Researcher: The target is an outer membrane beta-barrel protein from Alcanivoracaceae.

Target sequence: MNKKTLISLLALGLTGPAWATEGHSQMGGFFGLKAGQMMVDAVDDGIGMDFDDSTNIGFYTGYVGESGLGFEIEYTQPTSKAGTGVPSVDYELTTIAAYGTFRSDGNVYLKGKAGLLREEVKVSGPGGSFSDRDSGLSVGAGLGFMLGRSRLEVEFTIIESDVNYLSVGFIF

Starting binder sequence: NEEKIQILKIAYTAAQYLIEQIKKMIEENEDLDEEEKEIAKEYAKKNQEMMLETYQEDIEILKNQ

Predicted complex (target, then binder):
């Protein structure tokens, strides 16, 4: 993972919560944490792998404008290695993405997002490890719930054609 | 609004657990030198402090609805 990205995202989070006095109930900068399951549906035909689901945690930060349109940057990584269907061979799926977003108004709201995602898959086994990187379009949708200034978001994200992410986020 | 307060407490507890895991990942990161680890941990701590402040305000907001 790019170490500048991790430090930068944590620093950006510090600017978000200072905004609570403005506009639309969700308007302003924000920082949130999320956790969920990466559901990997692909078999790697080259080696006959069948990837298990991966528990991924991370954070996201961004801005919601007056109209509900905004943006967010998201980073996730696994909590542990996950199996591949091949004994002693595990994988780690890390993601970073930038999304354009829309959130509807209200205590219960809809969320949509679309953007670009870069993934890194590291496969580890007895002979060592190998990493592969790819980028592409990612889209997602969800529901959000206001808890005062804090929010919970439940999202389903198409990371790529073979990977979906079901997550719960907490914005504070 | 008692139900929202209960949900908030659960969410805050889970979020505290997650930010502790992020601190652990920072400490175990082999690509960060010691100065970079300290900077990242300090940022995570400041976000954790903001999380507590927001939580306290939200409890008051939800009690008064």
């Amino acid at each position: 993972m790019n170490k500048k990205t991790l430090i930068s995202l944590l620093a950006l989070g510090l600017t978000g919560p200072a905004w609570a006095t403005e506009g639309h109930s969700q308007m302003g900068g924000f920082f949130g944490l999320k956790a969920g399951q990466m559901m990997v549906d692909a078999v790697d035909d080259g080696i006959g792998m069948d990837f298990d689901d991966s528990t991924n945690i991370g954070f996201y930060t961004g801005y919601v404008g007056e109209s509900g349109l905004g943006f967010e940057i998201e980073y996730t990584q696994p909590t542990s290695k996950a199996g591949t269907g091949v004994p002693s061979v595990d994988y780690e799926l890390t993601t970073i993405a930038a999304y354009g977003t829309f959130r509807s108004d209200g205590n219960v709201y809809l969320k949509g997002k679309a953007g670009l995602l870069r993934e890194e898959v590291k496969v580890s086994g007895p002979g060592g490890s190998f990493s592969d990187r790819d980028s592409g379009l990612s889209v997602g949708a969800g529901l959000g719930f206001m808890l005062g200034r804090s929010r919970l978001e439940v999202e389903f994200t198409i990371i790529e054609s073979d990977v979906n992410y079901l997550s719960v986020g907490f914005i504070f | 609004n008692e139900e929202k307060i209960q949900i908030l407490k659960i969410a805050y507890t889970a979020a505290q657990y997650l930010i502790e895991q992020i601190k652990k990942m920072i400490e175990e990161n082999e690509d960060l030198d010691e100065e970079e680890k300290e900077i990242a941990k300090e940022y995570a701590k400041k976000n954790q402090e903001m999380m507590l402040e927001t939580y306290q305000e939200d409890i008051e907001i939800l009690k008064n609805q």

Modeller: All structures and binding outcomes here are computed predictions, not measurements.

Researcher: Would leucine 8 to methionine, together with glutamate 36 to aspartate, count as affinity-maturing?

Modeller: No, predicted affinity erodes sharply. In the binder's first helix, Met8 keeps leucine's contacts with target Leu147 and Phe170 and adds Ser150. In the second helix, Asp36 keeps the salt bridge to target Lys3 but no longer rests against that residue. Binder Ile61 and Leu62 also lose their contacts. Neither replacement can be blamed alone.

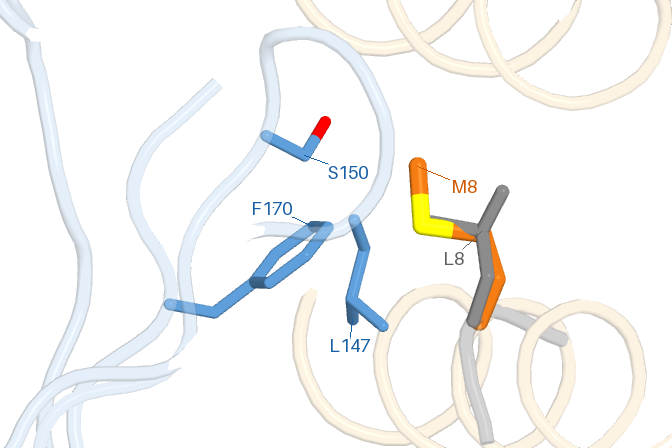
Leucine 8 to methionine near target Leu147, Ser150 and Phe170, with the old side chain gray, the new one orange and target residues blue. Dashes in these pictures mark polar contacts in a single prediction; the discussion ignores those that don't recur across predictions.

Researcher: Describe how the threonine 54 to leucine variant binds compared with the working design.

Modeller: It is predicted to bind far more weakly. This second-helix position keeps its contact with target Phe172 and gains Pro17, while binder Met51 reaches target Phe170. Those gains don't explain the drop.

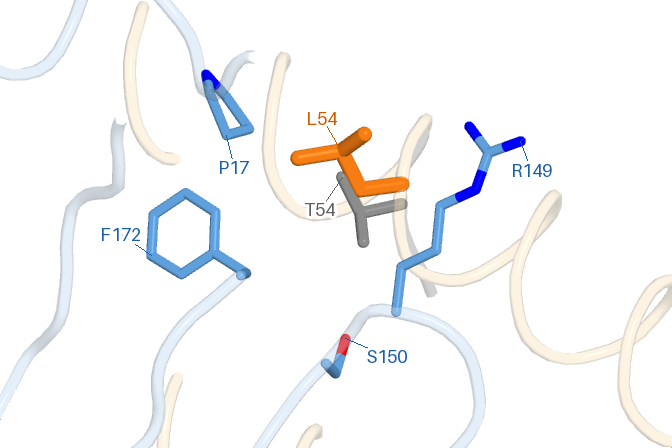
Threonine 54 to leucine, with target Pro17, Arg149, Ser150 and Phe172.

Researcher: Tell me plainly whether leucine 8 to glutamate helps or harms binding.

Modeller: It harms predicted binding. Glu8 hydrogen-bonds to target Ser150 but gives up Leu147 and Phe170. One polar bond is probably poor compensation for putting a charge beside that hydrophobic pair.

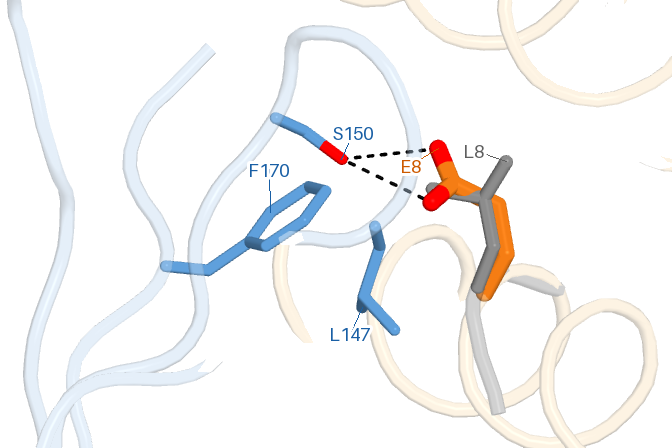
Leucine 8 to glutamate, with target Leu147, Ser150 and Phe170.

Researcher: Does the variant with tyrosine 12 to phenylalanine and tyrosine 43 to asparagine outperform the working design?

Modeller: Yes, it is predicted to, and it becomes the working design. Either ring at position 12, in the first helix, only grazes target Phe170. In the second helix, Tyr43 lies against the target helix at Ile7, Leu10, Ala11 and Leu14, whereas the smaller Asn43 keeps just Leu10 and Ala11. The contacts don't account for the gain, and the credit belongs to the pair.

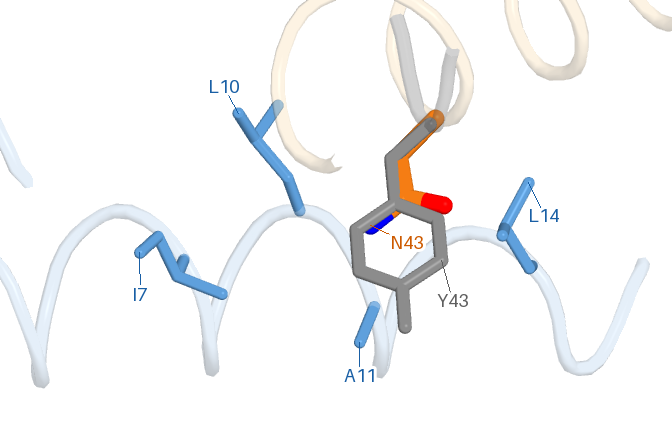
Tyrosine 43 to asparagine, with target Ile7, Leu10, Ala11 and Leu14.

Researcher: Would glutamate 57 to tryptophan mature affinity?

Modeller: No, predicted affinity stays about flat. Glu57, in the second helix, forms a salt bridge with target Arg149, and tryptophan lies against that arginine instead. Aromatic rings pair well with arginine, so one interaction may substitute for the other. We keep glutamate.

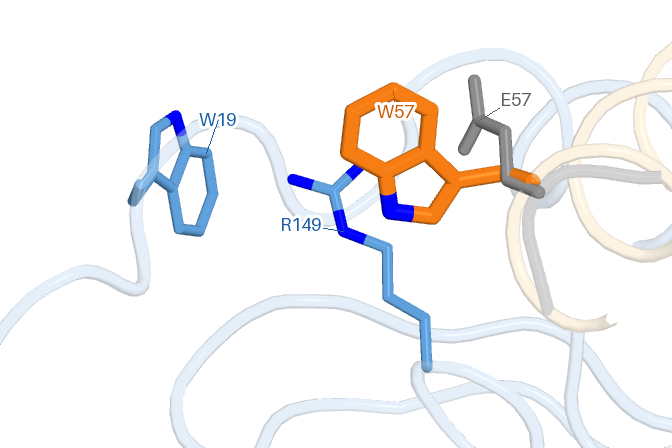
Glutamate 57 to tryptophan, with target Trp19 and Arg149.

Researcher: How does the isoleucine 22 to valine variant compare with the working design?

Modeller: It is expected to bind about as well. Ile22, in the first helix, only brushes target Leu33, Gly58 and Phe59, and valine is similarly marginal near Leu10, Leu33 and Phe59. Losing one carbon seems to matter little here. Isoleucine stays.

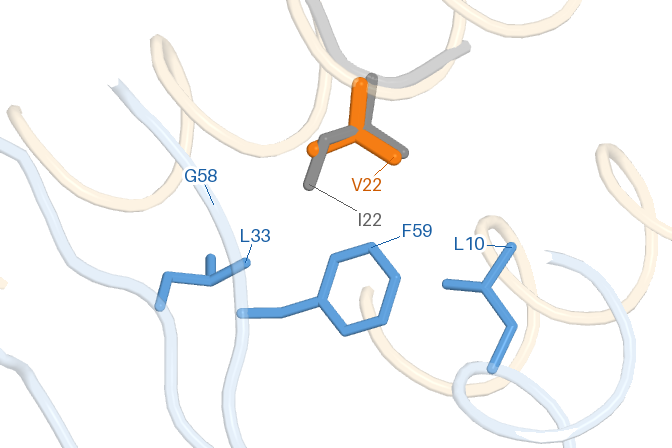
Isoleucine 22 to valine, with target Leu10, Leu33, Gly58 and Phe59.

Researcher: Does glutamate 36 to serine, combined with leucine 62 to methionine, help or harm?

Modeller: It harms binding in the prediction. Short, neutral Ser36 loses the salt bridge to target Lys3 and most of the contact with target Ile7, though binder Asp31 picks up a bridge to that lysine. Near the end of the second helix, Met62 lacks leucine's steady hold on target Leu147. Either loss could contribute.

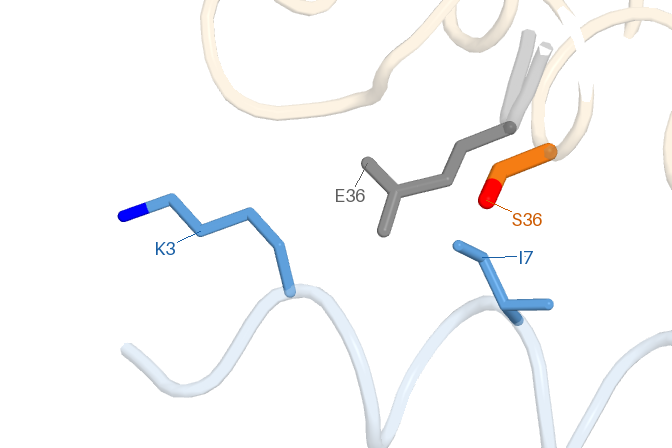
Glutamate 36 to serine, with target Lys3 and Ile7.

Researcher: Does pairing asparagine 43 to aspartate with glutamate 57 to asparagine beat the working design?

Modeller: No, it is predicted to underperform. Asp43 trades target Ala11 for Leu14 while keeping Leu10, placing a charge against a nonpolar surface. Asn57 gives up the salt bridge to target Arg149 with nothing lasting in return. Both are plausible costs, which this variant can't separate.

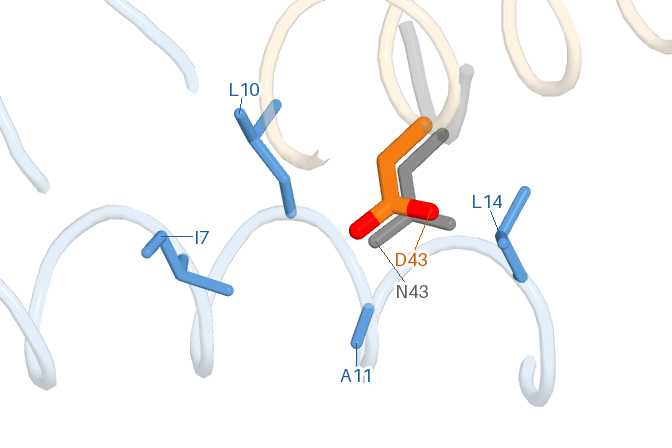
Asparagine 43 to aspartate, with target Ile7, Leu10, Ala11 and Leu14.

Researcher: Is aspartate 31 to valine an affinity-maturing replacement?

Modeller: No, it erodes computed affinity. Asp31, in the loop between the binder's helices, touches target Lys3 and makes a backbone hydrogen bond to it. Valine touches target Lys3 and Lys4 but loses that bond. An acidic residue probably suits these positive neighbours better.

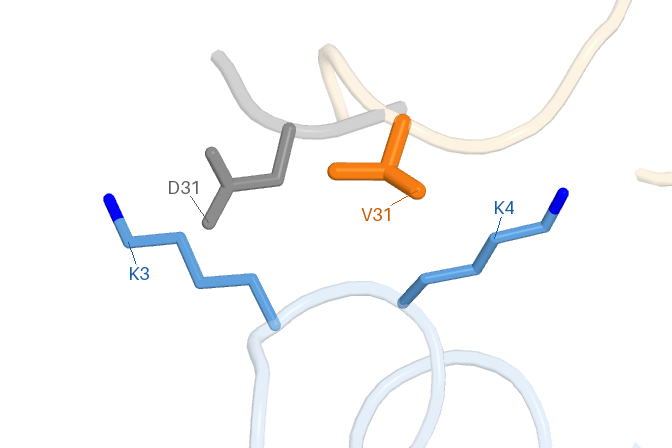
Aspartate 31 to valine, with target Lys3 and Lys4.

Researcher: Describe how the isoleucine 7 to methionine variant binds.

Modeller: Much as the working design does, by prediction. From the first helix, methionine keeps isoleucine's contact with target Leu147 and extends to Leu152. Both hydrophobic side chains seem to serve, and the extra reach brings no clear benefit, so isoleucine stays.

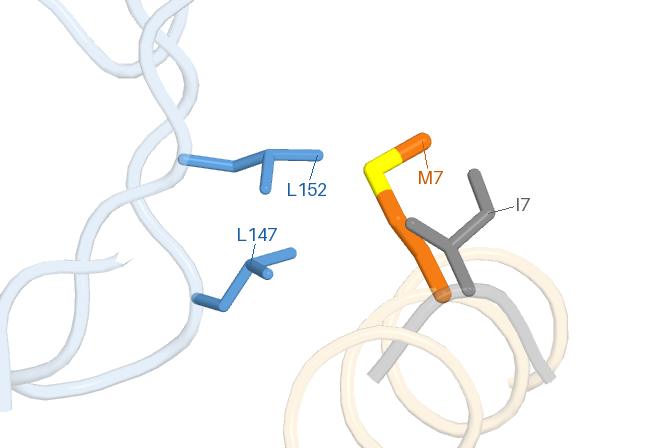
Isoleucine 7 to methionine, with target Leu147 and Leu152.

Researcher: Plainly, does methionine 50 to lysine help or harm?

Modeller: It helps predicted binding and joins the working design. Met50, in the second helix, rests on target Pro17. Lysine instead hydrogen-bonds to the backbone of Phe172, the last residue of the target sequence. A long side chain with a positive tip may be well suited to the backbone oxygens at that chain end.

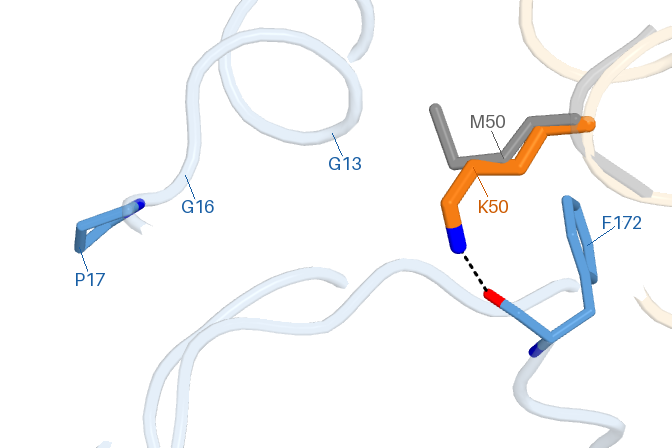
Methionine 50 to lysine, with target Gly13, Gly16, Pro17 and Phe172.

Researcher: Does the asparagine 47 to phenylalanine variant outperform the working design?

Modeller: No, it is predicted to fall far short. From the second helix, the ring keeps asparagine's contacts with target Leu14, Phe31 and Phe172 and adds Leu33. But binder Asp31, Leu32 and Glu36 all lose contacts with target Lys3. The added bulk may shift how the target's helix sits against the binder.

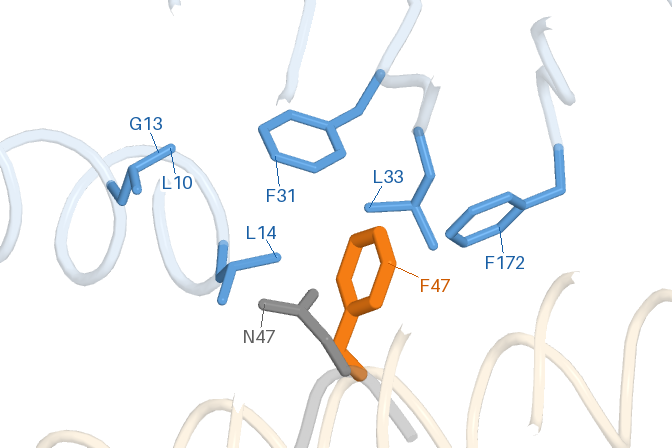
Asparagine 47 to phenylalanine, with target Leu10, Gly13, Leu14, Phe31, Leu33 and Phe172.

Researcher: Would leucine 8 to glycine be considered affinity-maturing?

Modeller: No, modelled affinity drops steeply. Without a side chain, position 8 leaves target Phe170 and scarcely reaches Leu147. Binder Leu18 also loses target Ile57, and Glu36 loses its salt bridge to target Lys3. Removing leucine probably leaves a hydrophobic gap, and glycine may loosen the helix too.

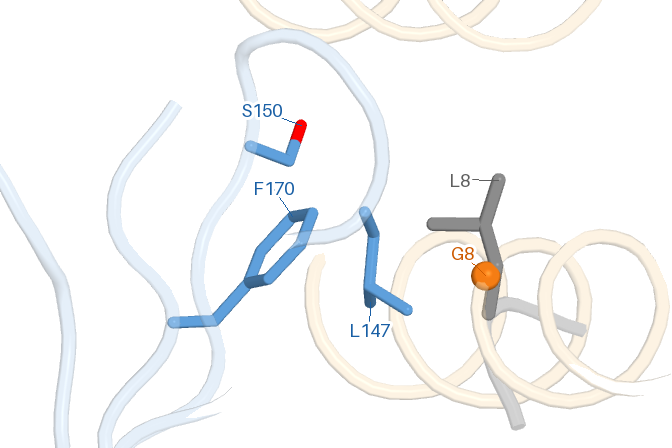
Leucine 8 to glycine, with target Leu147, Ser150 and Phe170.

Researcher: How does the leucine 8 to asparagine variant bind by comparison?

Modeller: Far more weakly than the working design, the prediction says. Asn8 touches target Leu147 and hydrogen-bonds to its backbone, but loses Phe170, and several binder contacts with target Lys3 disappear. As with glutamate, a new hydrogen bond apparently can't replace leucine's nonpolar fit.

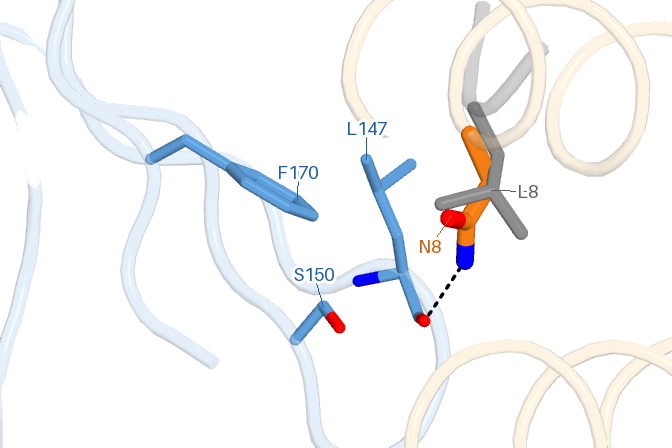
Leucine 8 to asparagine, with target Leu147, Ser150 and Phe170.

Researcher: Tell me whether asparagine 29 to methionine helps or harms.

Modeller: Neither, really, as far as predicted binding goes. In the binder's loop, Asn29 just skims target Leu6, and methionine settles against it. That contact may be too peripheral to matter, and asparagine stays.

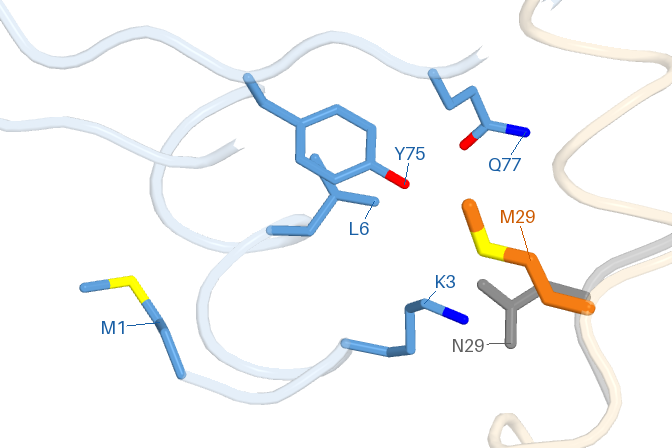
Asparagine 29 to methionine, with target Met1, Lys3, Leu6, Tyr75 and Gln77.

Researcher: Does isoleucine 61 to asparagine outperform the working design?

Modeller: No, it underperforms in the model. Ile61, late in the second helix, leans on target Arg149. Asparagine makes no steady contact, and neighbouring Leu62 lets go of target Leu147. A nonpolar side chain probably helps seat this end of the helix.

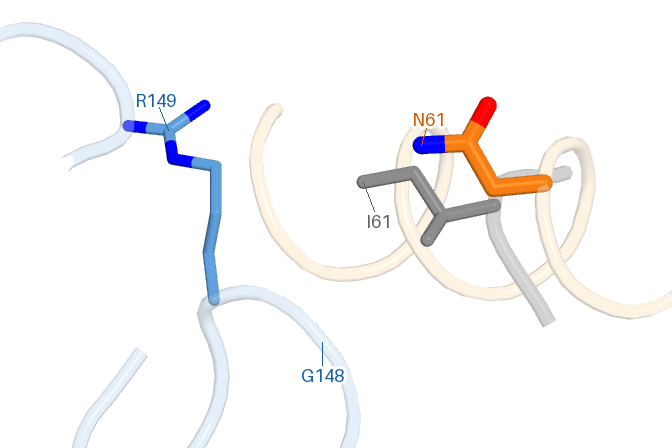
Isoleucine 61 to asparagine, with target Gly148 and Arg149.

Researcher: Would glutamate 57 to lysine mature affinity?

Modeller: No, it lowers predicted affinity. The salt bridge to target Arg149 gives way to two positive charges close together. Since neutral tryptophan is tolerated here, repulsion is a likelier cause than the missing bridge alone.

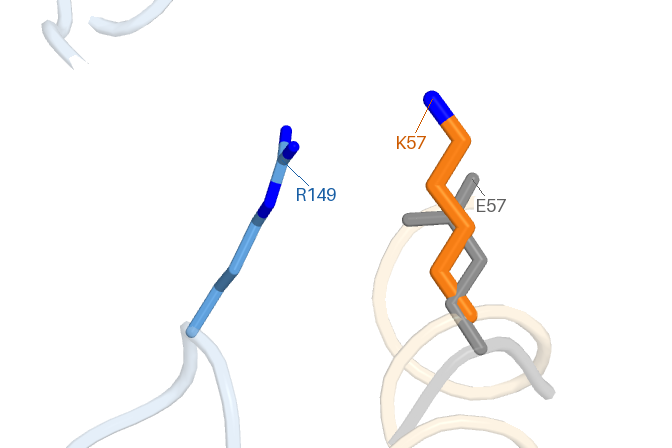
Glutamate 57 to lysine, with target Arg149.

Researcher: Describe the binding of the variant with asparagine 47 to isoleucine and aspartate 58 to leucine.

Modeller: It is predicted to be far weaker, and its placement on the target is too uncertain to read new contacts from. In the working design, Asn47 meets target Leu14, Phe31 and Phe172. Asp58, also in the second helix, sits against target Gly148 and Arg149, hydrogen-bonding to the backbones of Arg149 and Ser150 and to the Ser150 side chain. Leucine's side chain can't make such bonds, but either replacement could be responsible.

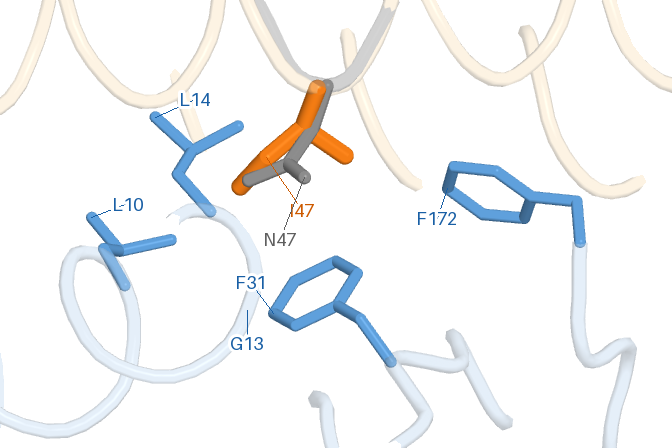
Asparagine 47 to isoleucine, laid onto the earlier design's pose, with target Leu10, Gly13, Leu14, Phe31 and Phe172.

Researcher: Does isoleucine 19 to phenylalanine help or harm?

Modeller: It helps predicted binding, and we carry it forward. Ile19, in the first helix, contacts only target Leu33. Phenylalanine keeps that and reaches Phe31 and Phe172, plausibly filling out an aromatic cluster on the barrel's surface.

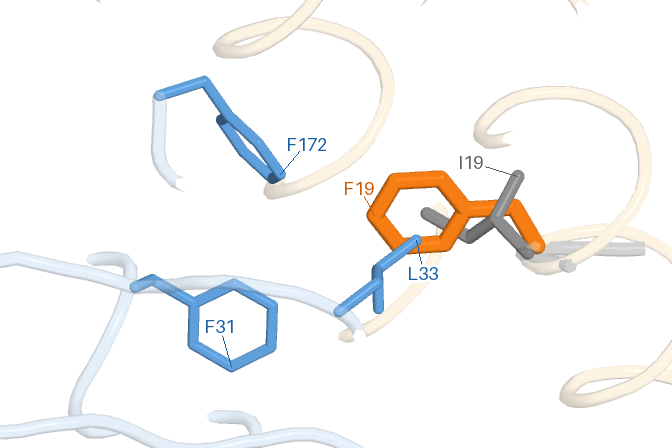
Isoleucine 19 to phenylalanine, with target Phe31, Leu33 and Phe172.

Researcher: Which design is best overall?

Modeller: That one, carrying Phe12, Phe19, Asn43 and Lys50. It is predicted to bind far better than the starting design, with a confidently modelled interface.

Final sequence: NEEKIQILKIAFTAAQYLFEQIKKMIEENEDLDEEEKEIAKENAKKNQEKMLETYQEDIEILKNQ

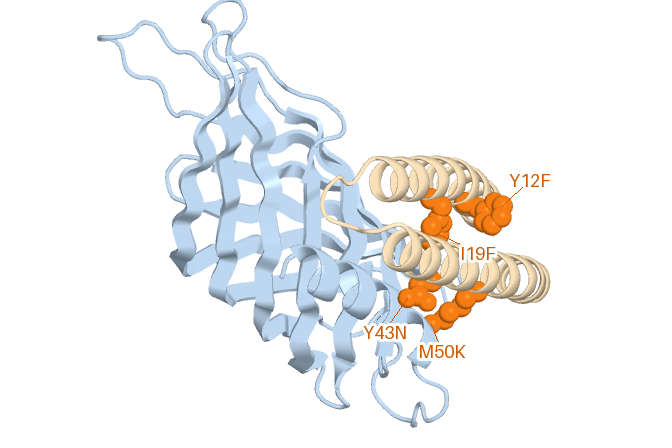
The whole final complex, with the target pale blue, the binder pale orange and side chains that differ from the start as orange spheres.

Researcher: What does this target want from a binder?

Modeller: The predictions favor a hydrophobic first helix against the barrel. Binder Leu8 meets target Leu147 and Phe170, supported by Ile7, Ala11 and Ala15. Phe19 reaches target Phe31, Leu33 and Phe172, while binder Leu18 and Met25 cover target Ile57.

On the second helix, they favor Asn43 and Asn47 against the target's helix, and Thr54 beside target Phe172. Lysine is preferred to methionine at 50, although its hydrogen bond doesn't persist in the final model. Acidic residues suit the positive sites: binder Asp31 and Glu36 near target Lys3, and Glu57 and the hydrogen-bonding Asp58 at target Arg149. Nonpolar Ile61 and Leu62 hold the helix end against target Arg149 and Leu147.

They disfavor glycine or polar residues at binder position 8, valine at 31, phenylalanine at 47, leucine at 54, a positive charge at 57 and asparagine at 61. Added hydrophobic contact helps predicted binding at 19, but does little at 7 or 29 and accompanies large losses at 47 and 54, so where it goes appears to matter more than how much is added.